# Fitting a helical minibinder to a histidine-containing phosphotransfer protein

The site on this rosid histidine-containing phosphotransfer protein posed a problem of mixed chemistry. One target helix exposed phenylalanine, methionine, isoleucine and valine among lysines, arginines and a glutamate, with a partly polar segment alongside. A binder had to cover the hydrophobic surface while leaving the charged groups either paired or in water.

Target sequence: MNCYGCTSIPEAMADERDGFPGLHFHPQPIADQGIVNDQFCQIQALKSEEQPDAVVRLIDTYILDVERILSNLKSYIDLPDVDFSKLAVEIYKIEEKSLQIGAEHMKIACANLILACDQKHKDNFCQYLAWMMNEFTKTQSKLEAFAQMERKIIRVRSKVQK

Starting binder, 85 residues: EEEEEELARILLFAIEEFQRNLAKLFMANDEEADKPLKKALKFLDKFDDDDSPEEYLKFFFEVLELFPGYFDPEDIEEIRKFRKR

Predicted structure:
Amino acid sequence: MNCYGCTSIPEAMADERDGFPGLHFHPQPIADQGIVNDQFCQIQALKSEEQPDAVVRLIDTYILDVERILSNLKSYIDLPDVDFSKLAVEIYKIEEKSLQIGAEHMKIACANLILACDQKHKDNFCQYLAWMMNEFTKTQSKLEAFAQMERKIIRVRSKVQK
Amino acid sequence: EEEEEELARILLFAIEEFQRNLAKLFMANDEEADKPLKKALKFLDKFDDDDSPEEYLKFFFEVLELFPGYFDPEDIEEIRKFRKR
């Protein structure tokens, strides 16, 4: 991929897309997509009488795992010789975990970071990483709110059954 | 005694319906969902662990009324009969 004068196609995408075509604009979110998607509803089936907190535990694990991966990314990008293959591996980990839990905005942020890795463009990667960290703050807040409500409901349900 | 068992049964039904719809509420798009969700969190934060089953039913009625489009009207009306007690 050439860095100068030959990579016009990605920038032409900015005007015609409904999603986030680039960092120059922060367009409206992808149409009708919230921070979490239908996969988040589907994972509710993991809850059982034996493990009523299954989704709460998935949320807790997701948050901790992504925090660790983001910390790794920040460390790796600060090295004098950036290894974009190593960065991509970490991004794919976030993507897999985001798909599993239904974190739609995090999944979208991963796609942009993977593109920056393919282009080996450090400045774009740093911009997309900052964007992902902001989306993670929003995603974490929403997931933690769900987990708090779920924990309270589980406790109330147990008391009512007595 | 029989009324207490029926109240618990109705409360468990309300809890299950609320729990089933909670994930859908979180999937709902941003601004329209945030206000009902914040109100639901506020009500649940006031819910004391030492409250009786009747107090739990009262709190859940308030939460259920925040999301009328997520529950069948007949189910809500059945639960309301117990609220008036």
């Amino acid at each position: 991929m050439n860095c100068y004068g030959c990579t016009s196609i990605p920038e032409a995408m900015a005007d015609e897309r409904d999603g986030f075509p680039g960092l120059h604009f922060h367009p409206q979110p992808i149409a009708d997509q919230g921070i979490v998607n239908d996969q988040f509803c589907q994972i509710q089936a993991l809850k059982s009488e034996e493990q009523p907190d299954a989704v709460v535990r998935l949320i807790d694990t997701y948050i901790l795992d992504v925090e660790r991966i983001l910390s790794n990314l920040k460390s790796y990008i600060d090295l004098p010789d950036v290894d974009f293959s190593k960065l991509a591996v970490e991004i794919y980990k976030i993507e897999e975990k985001s798909l599993q839990i239904g974190a739609e905005h995090m999944k979208i942020a991963c796609a942009n970071l993977i593109l920056a890795c393919d282009q080996k463009h450090k400045d774009n990667f740093c911009q997309y990483l900052a964007w992902m960290m902001n989306e993670f703050t929003k995603t974490q807040s929403k997931l933690e709110a769900f987990a708090q409500m779920e924990r309270k409901i589980i406790r109330v349900r147990s008391k009512v059954q007595k | 005694e029989e009324e207490e068992e029926e109240l618990a049964r109705i409360l468990l039904f309300a809890i299950e319906e609320f729990q089933r719809n909670l994930a859908k509420l979180f999937m709902a798009n941003d601004e329209e969902a945030d206000k009902p969700l914040k109100k639901a969190l506020k009500f649940l934060d006031k819910f004391d662990d030492d409250d009786s089953p009747e107090e739990y039913l009262k709190f859940f009625f308030e939460v259920l009324e925040l999301f009328p489009g997520y529950f069948d009207p007949e189910d809500i009306e059945e639960i309301r009969k117990f609220r008036k007690r």

The starting binder laid its first helix along the site, from Leu11 and Leu12 at target Val160 to Phe26 at target Phe146. Its second helix covered target Met149, while the following loop and third helix met target Val156 and Lys159.

All structures and outcomes were computed by structure prediction and interface scoring, and none was confirmed by experiment. A script chose each variant's replacements and applied them to the best binder so far, called the working design.

## Variant 1

Leu12→Ala, Leu22→Pro, Phe26→Val and Phe60→Ile together greatly reduced predicted binding. Binder Leu22 and Phe26 had both covered target Phe146 and Met149, while Leu12 had met target Val160 and Phe60 target Val156. The variant could not be placed reliably, so its contacts were unknown. Smaller side chains probably buried less surface, and proline, which lacks a backbone amide hydrogen, may have disrupted the first helix.

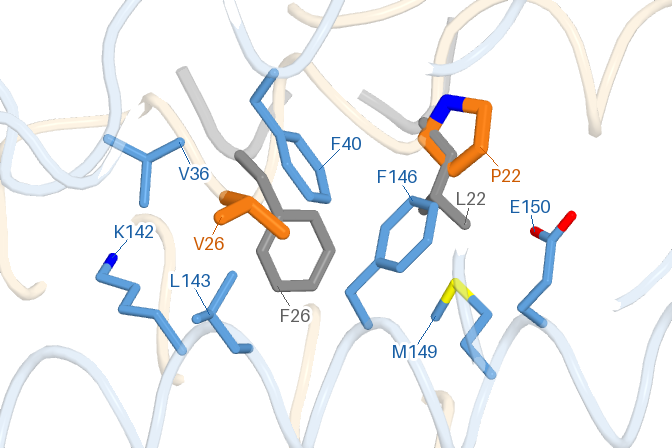
Phe26→Val and Leu22→Pro near target Phe146 and Met149, with old side chains in gray, new ones in orange and target residues in blue. The close-ups each come from a single predicted structure, whose polar contacts are dashed; the text goes by what most predictions agree on, which may be fewer bonds.

## Variant 2

With Phe26→Ala, Ala28→Ile, Leu37→Glu and Ala40→Gln, the design became a far poorer predicted binder. No dependable pose emerged. Alanine removed the ring that had rested against target Lys142, Ala145, Phe146 and Met149, and glutamate put a charge where binder Leu37 had covered that methionine. Either could have cost hydrophobic packing, whereas binder Ala28 and Ala40 had only grazed the target.

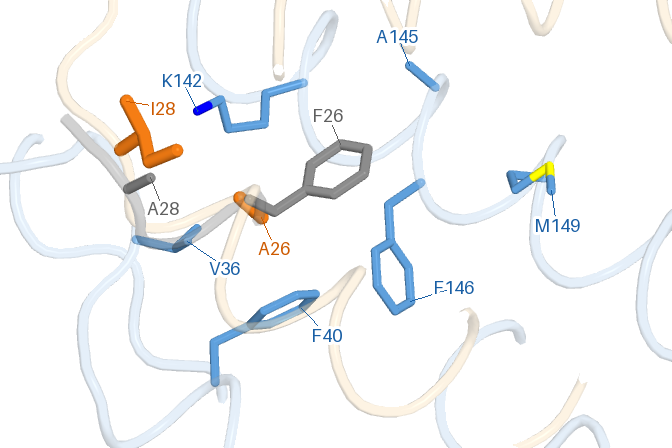
Phe26→Ala and Ala28→Ile beside target Lys142, Ala145 and Phe146.

## Variant 3

Ala28→Tyr and Asp30→Ser left predicted binding essentially unchanged. Both sat in the loop after the binder's first helix. Tyrosine lost alanine's faint contact with target Lys142, and serine just reached target Asp32, suggesting that these positions contributed little. The starting binder remained the working design.

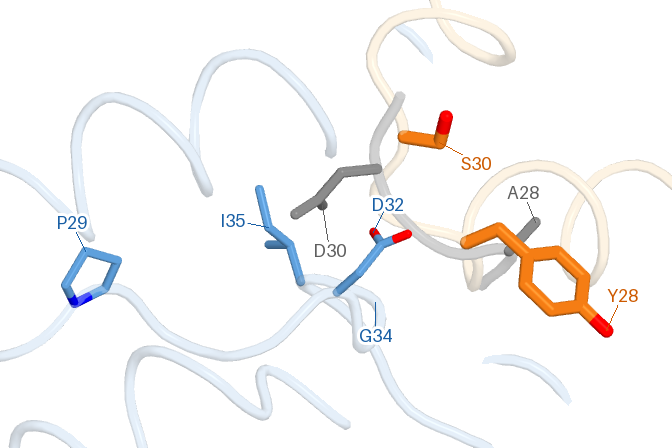
Ala28→Tyr and Asp30→Ser with target Pro29, Asp32, Gly34 and Ile35.

## Variant 4

The pair Leu41→Tyr and Leu44→Asn was expected to hurt binding. Both leucines had reached from the binder's second helix to target Met149, and Leu44 had also met target Lys152. The new binding geometry was uncertain. Tyrosine may have crowded the interface, or polar asparagine may have been a poor partner for methionine.

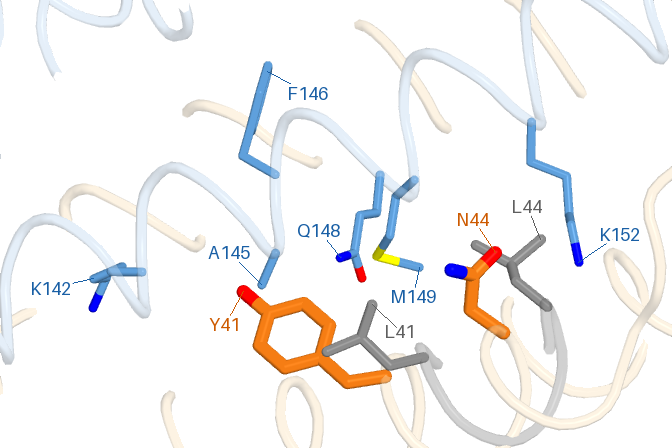
Leu41→Tyr and Leu44→Asn near target Gln148, Met149 and Lys152.

## Variant 5

After Ala8→Arg, Glu17→Phe, Met27→Leu and Ala28→Tyr, the modelled interface improved, and this variant became the working design. Binder Leu27, late in the first helix, kept methionine's contacts with target Asn37 and Cys41 but gave up those with Val36 and Asp38. Binder Arg8 and Tyr28 only skimmed the target, as the alanines had, and position 17 still had no steady partner. Elsewhere, binder Leu22 gained packing against target Glu150. These modest differences did not clearly explain the improvement.

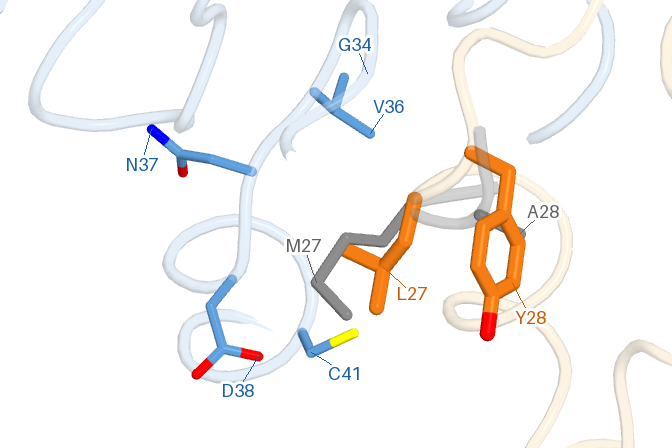
Met27→Leu and Ala28→Tyr beside target Val36, Asn37, Asp38 and Cys41.

## Variant 6

Glu16→Lys and Leu41→Gly produced a much better predicted binder, and both were carried forward. Locally, each looked costly. Binder Glu16 had formed a salt bridge with target Arg157, whereas lysine lay against that arginine and brought like charges together. Binder Leu41 had packed against target Ala145, Gln148 and Met149, whereas glycine only brushed Met149 and Lys152.

The pose shifted, however. Binder Leu44 traded target Met149 for Val156, binder Asp45 gained packing against target Lys152, and binder Phe47 reached target Val160. Removing the leucine's bulk may have let the second helix settle differently, although neither replacement was tested alone.

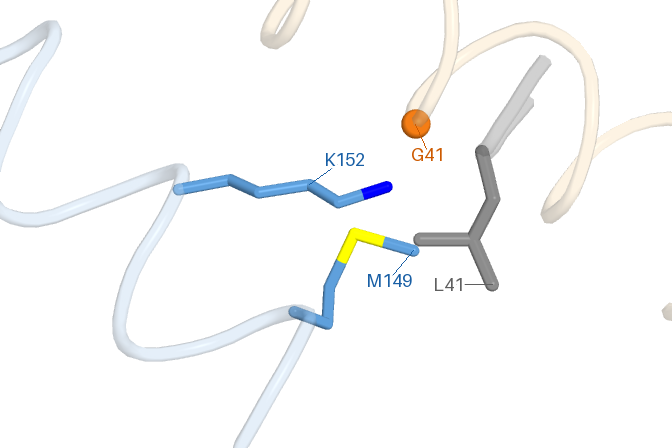
Leu41→Gly near target Met149 and Lys152, with the old binder laid onto the new pose.

## Variant 7

The combination of Lys16→Glu, Asn21→Asp, Leu22→Val and Asp45→Asn was far inferior by the score. It had no trustworthy placement on the target. Asparagine removed the charge with which binder Asp45 had paired with target Lys152. Valine, shorter and less suited to a helix than leucine, may also have covered target Phe146 and Met149 poorly. The effect of restoring binder Glu16 could not be separated from the rest.

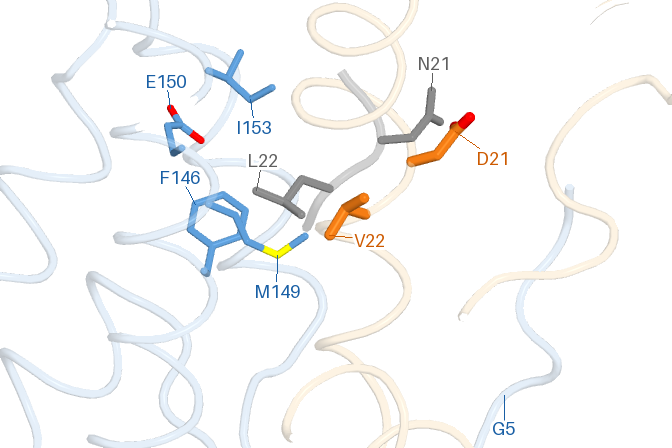
Leu22→Val and Asn21→Asp with target Phe146, Met149, Glu150 and Ile153.

## Variant 8

Arg8→Gly, Lys16→Asp, Gln19→Glu and Asp45→Glu sharply reduced predicted binding. New salt bridges did form, from binder Asp16 to target Arg157 and from binder Glu19 to target Lys47 and Arg157. But Glu19 also placed a negative charge near target Glu150, to which glutamine had hydrogen-bonded. A neutral amide plausibly fitted better between an acid and a base. In the shifted pose, binder Glu45 also lost the salt bridge to target Lys152, despite keeping its charge.

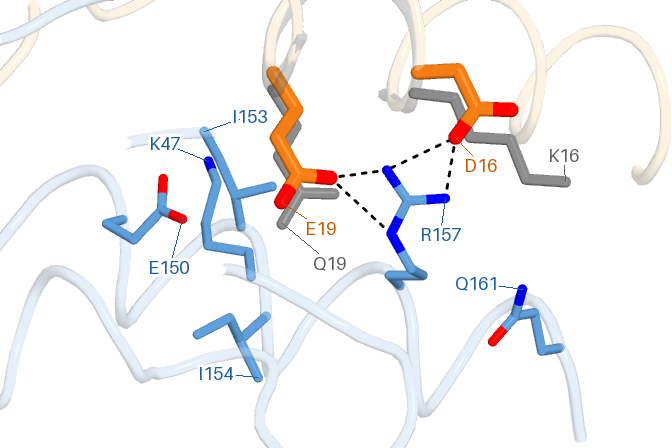
Gln19→Glu and Lys16→Asp among target Lys47, Glu150 and Arg157.

## Variant 9

Gln19→Val with Phe26→His was expected to hurt binding severely. The modelled complex was too uncertain to read. Valine could not supply glutamine's hydrogen bonds to target Glu150 and Arg157. Histidine offered a smaller, more polar ring where phenylalanine had met target Lys142, Ala145 and Phe146, so either replacement could have been responsible.

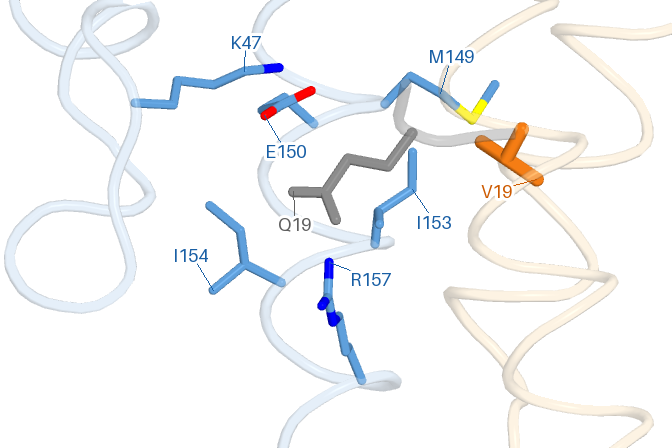
Gln19→Val near target Glu150, Ile153 and Arg157, with the variant laid onto the earlier design's pose.

## Variant 10

With Asn21→Leu and Leu22→Trp, the modelled interface deteriorated markedly. Tryptophan still lay against target Phe146 and Met149, and binder Leu21 found a new partner in target Phe25. Yet the binder moved, its Ala23 losing target Phe40 and Cys41 and its Leu37 losing target Met149. The large indole may have wedged the neighboring surfaces apart.

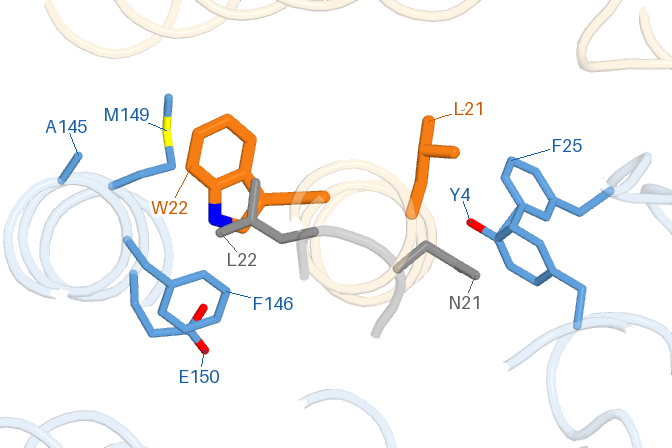
Leu22→Trp and Asn21→Leu near target Phe25, Phe146 and Met149, with the old binder laid onto the new pose.

## Variant 11

Leu12→Lys and Leu37→Met improved predicted binding, and both joined the working design. Binder Lys12 kept leucine's contact with target Val160 but not Gln161, and binder Met37 covered target Met149 as leucine had. Lysine can pack through its carbon chain while leaving its charge in water, and flexible methionine may have suited the accompanying shift in pose. The contacts alone did not account for the gain.

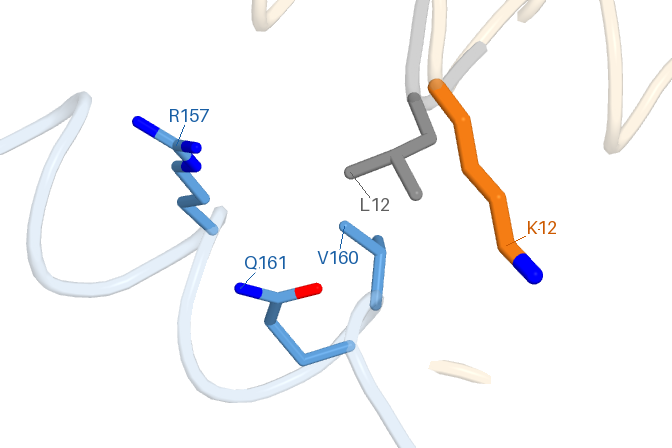
Leu12→Lys beside target Arg157, Val160 and Gln161.

## Variant 12

Lys12→Met, Ile15→Leu, Ala23→Ile and Phe47→Glu made a much poorer predicted binder. Its position on the target was unresolved. Binder Ala23 had nestled against target Phe40, Cys41 and Gln44, where isoleucine may not have fitted. Glutamate also seemed a poor substitute for the loop phenylalanine that had covered target Val156, Lys159 and Val160.

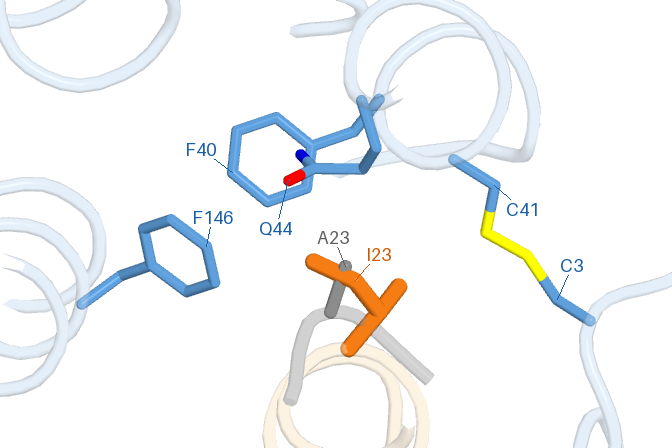
Ala23→Ile with target Phe40, Cys41 and Gln44.

## Variant 13

Following Asp45→Ala and Pro53→Lys, predicted binding fell steeply. Binder Asp45 had made a salt bridge to target Lys152 and a backbone hydrogen bond to target Arg155. Alanine scarcely reached the lysine, and in the altered pose binder Gln19 lost its hydrogen bond to target Arg157. Binder position 53 had no steady target contact before or after, so losing the aspartate was the likelier cause, though an effect on the third helix remained possible.

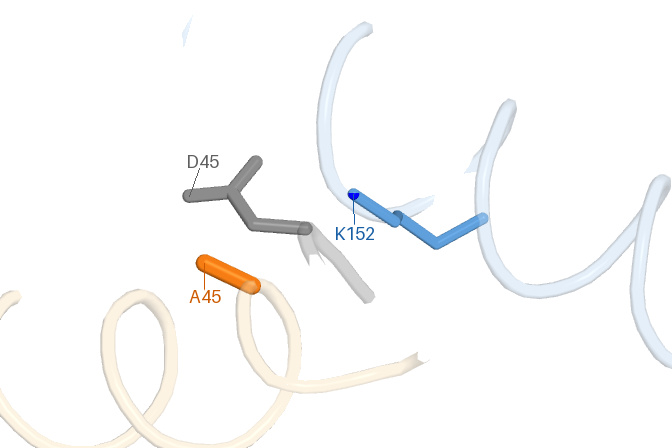
Asp45→Ala beside target Lys152, with the old binder laid onto the new pose.

## Variant 14

The variant carrying Asn29→Gly and Phe47→Val was greatly inferior by the score. Valine kept contact with target Val156 and made a backbone hydrogen bond to target Lys159, but lacked the ring's packing against Lys159 and Val160. The pose changed, and binder Phe18 lost target Met149. Binder Asn29 had been only marginally in contact, which pointed toward the missing ring, although glycine could also have loosened its loop.

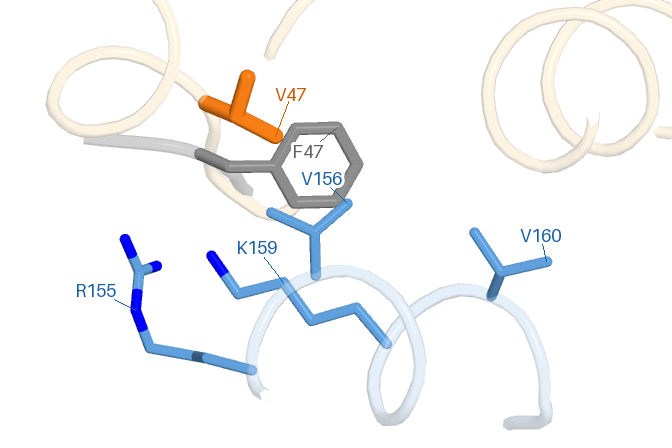
Phe47→Val near target Val156, Lys159 and Val160.

## Variant 15

Together, Leu22→Met, Ala23→Gly, Leu27→Ala and Phe47→Asn were expected to hurt binding badly. No credible pose was found. Every replaced residue had packed against the target, including binder Leu27 at target Val36, Asn37 and Cys41. The loss of nonpolar surface at both ends of the interface was a plausible cause.

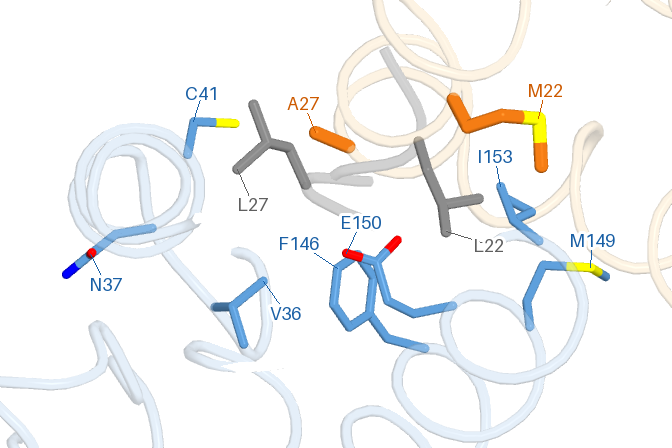
Leu27→Ala and Leu22→Met near target Val36, Cys41, Phe146 and Met149, with the variant laid onto the earlier design's pose.

## Variant 16

Under Phe26→Leu, Leu27→Met, Leu44→Asp and Asp45→Lys, the modelled interface deteriorated greatly. Binder Leu26 and Met27 retained most of the earlier contacts, but the second helix fared worse. Binder Asp44 lost leucine's packing against target Lys152, Ile153 and Val156, and binder Lys45 found no steady partner, perhaps because target Lys152 now repelled it. As the pose moved, binder Phe47 also lost target Val156.

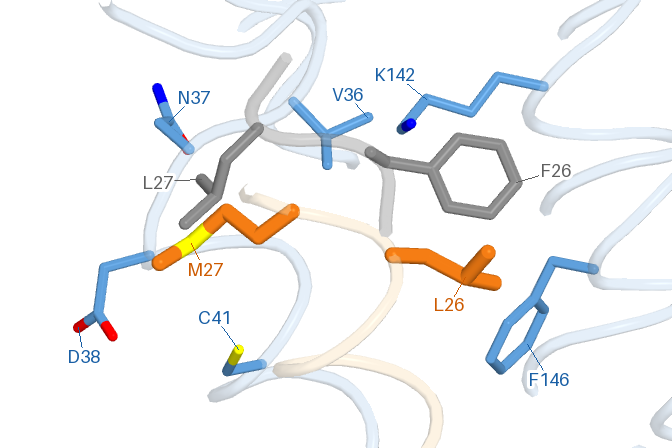
Leu27→Met and Phe26→Leu near target Asn37, Cys41, Lys142 and Phe146, with the old binder laid onto the new pose.

## The final design

Variant 11 was the best overall and a far better predicted binder than the start. It carried Ala8→Arg, Leu12→Lys, Glu16→Lys, Glu17→Phe, Met27→Leu, Ala28→Tyr, Leu37→Met and Leu41→Gly.

Final sequence: EEEEEELRRILKFAIKFFQRNLAKLFLYNDEEADKPMKKAGKFLDKFDDDDSPEEYLKFFFEVLELFPGYFDPEDIEEIRKFRKR

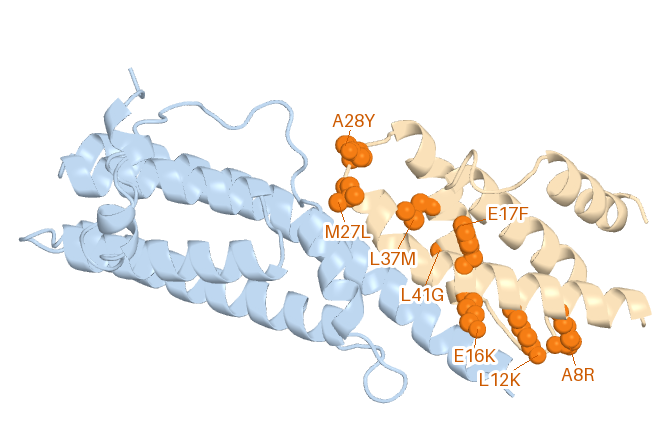
The whole final complex, with the target pale blue, the binder pale orange and side chains that differ from the start as orange spheres.

## What this target wanted from a binder

Replacements always came in groups, so preferences at single positions remained inferences. The predictions favored hydrophobic cover along the target helix, with binder Phe18, Leu22, Phe26 and Met37 around target Phe146, Met149 and Ile153, and binder Ile15, Leu44 and Phe47 toward target Val156 and Val160. Near target Cys41, they favored a small residue at binder position 23 and leucine or methionine at 27.

For polar contacts, they favored neutral binder Gln19 between target Glu150 and Arg157, and binder Asp45 opposite target Lys152. Lysine at binder positions 12 and 16 and glycine at 41 belonged to improving combinations, while extra salt bridges to target Arg157 did not ensure better predicted binding.

The predictions disfavored variants that gave up binder Phe26 or Phe47, replaced Leu22, Gln19 or Asp45, enlarged Ala23, or put strongly polar side chains at binder positions 37 and 44.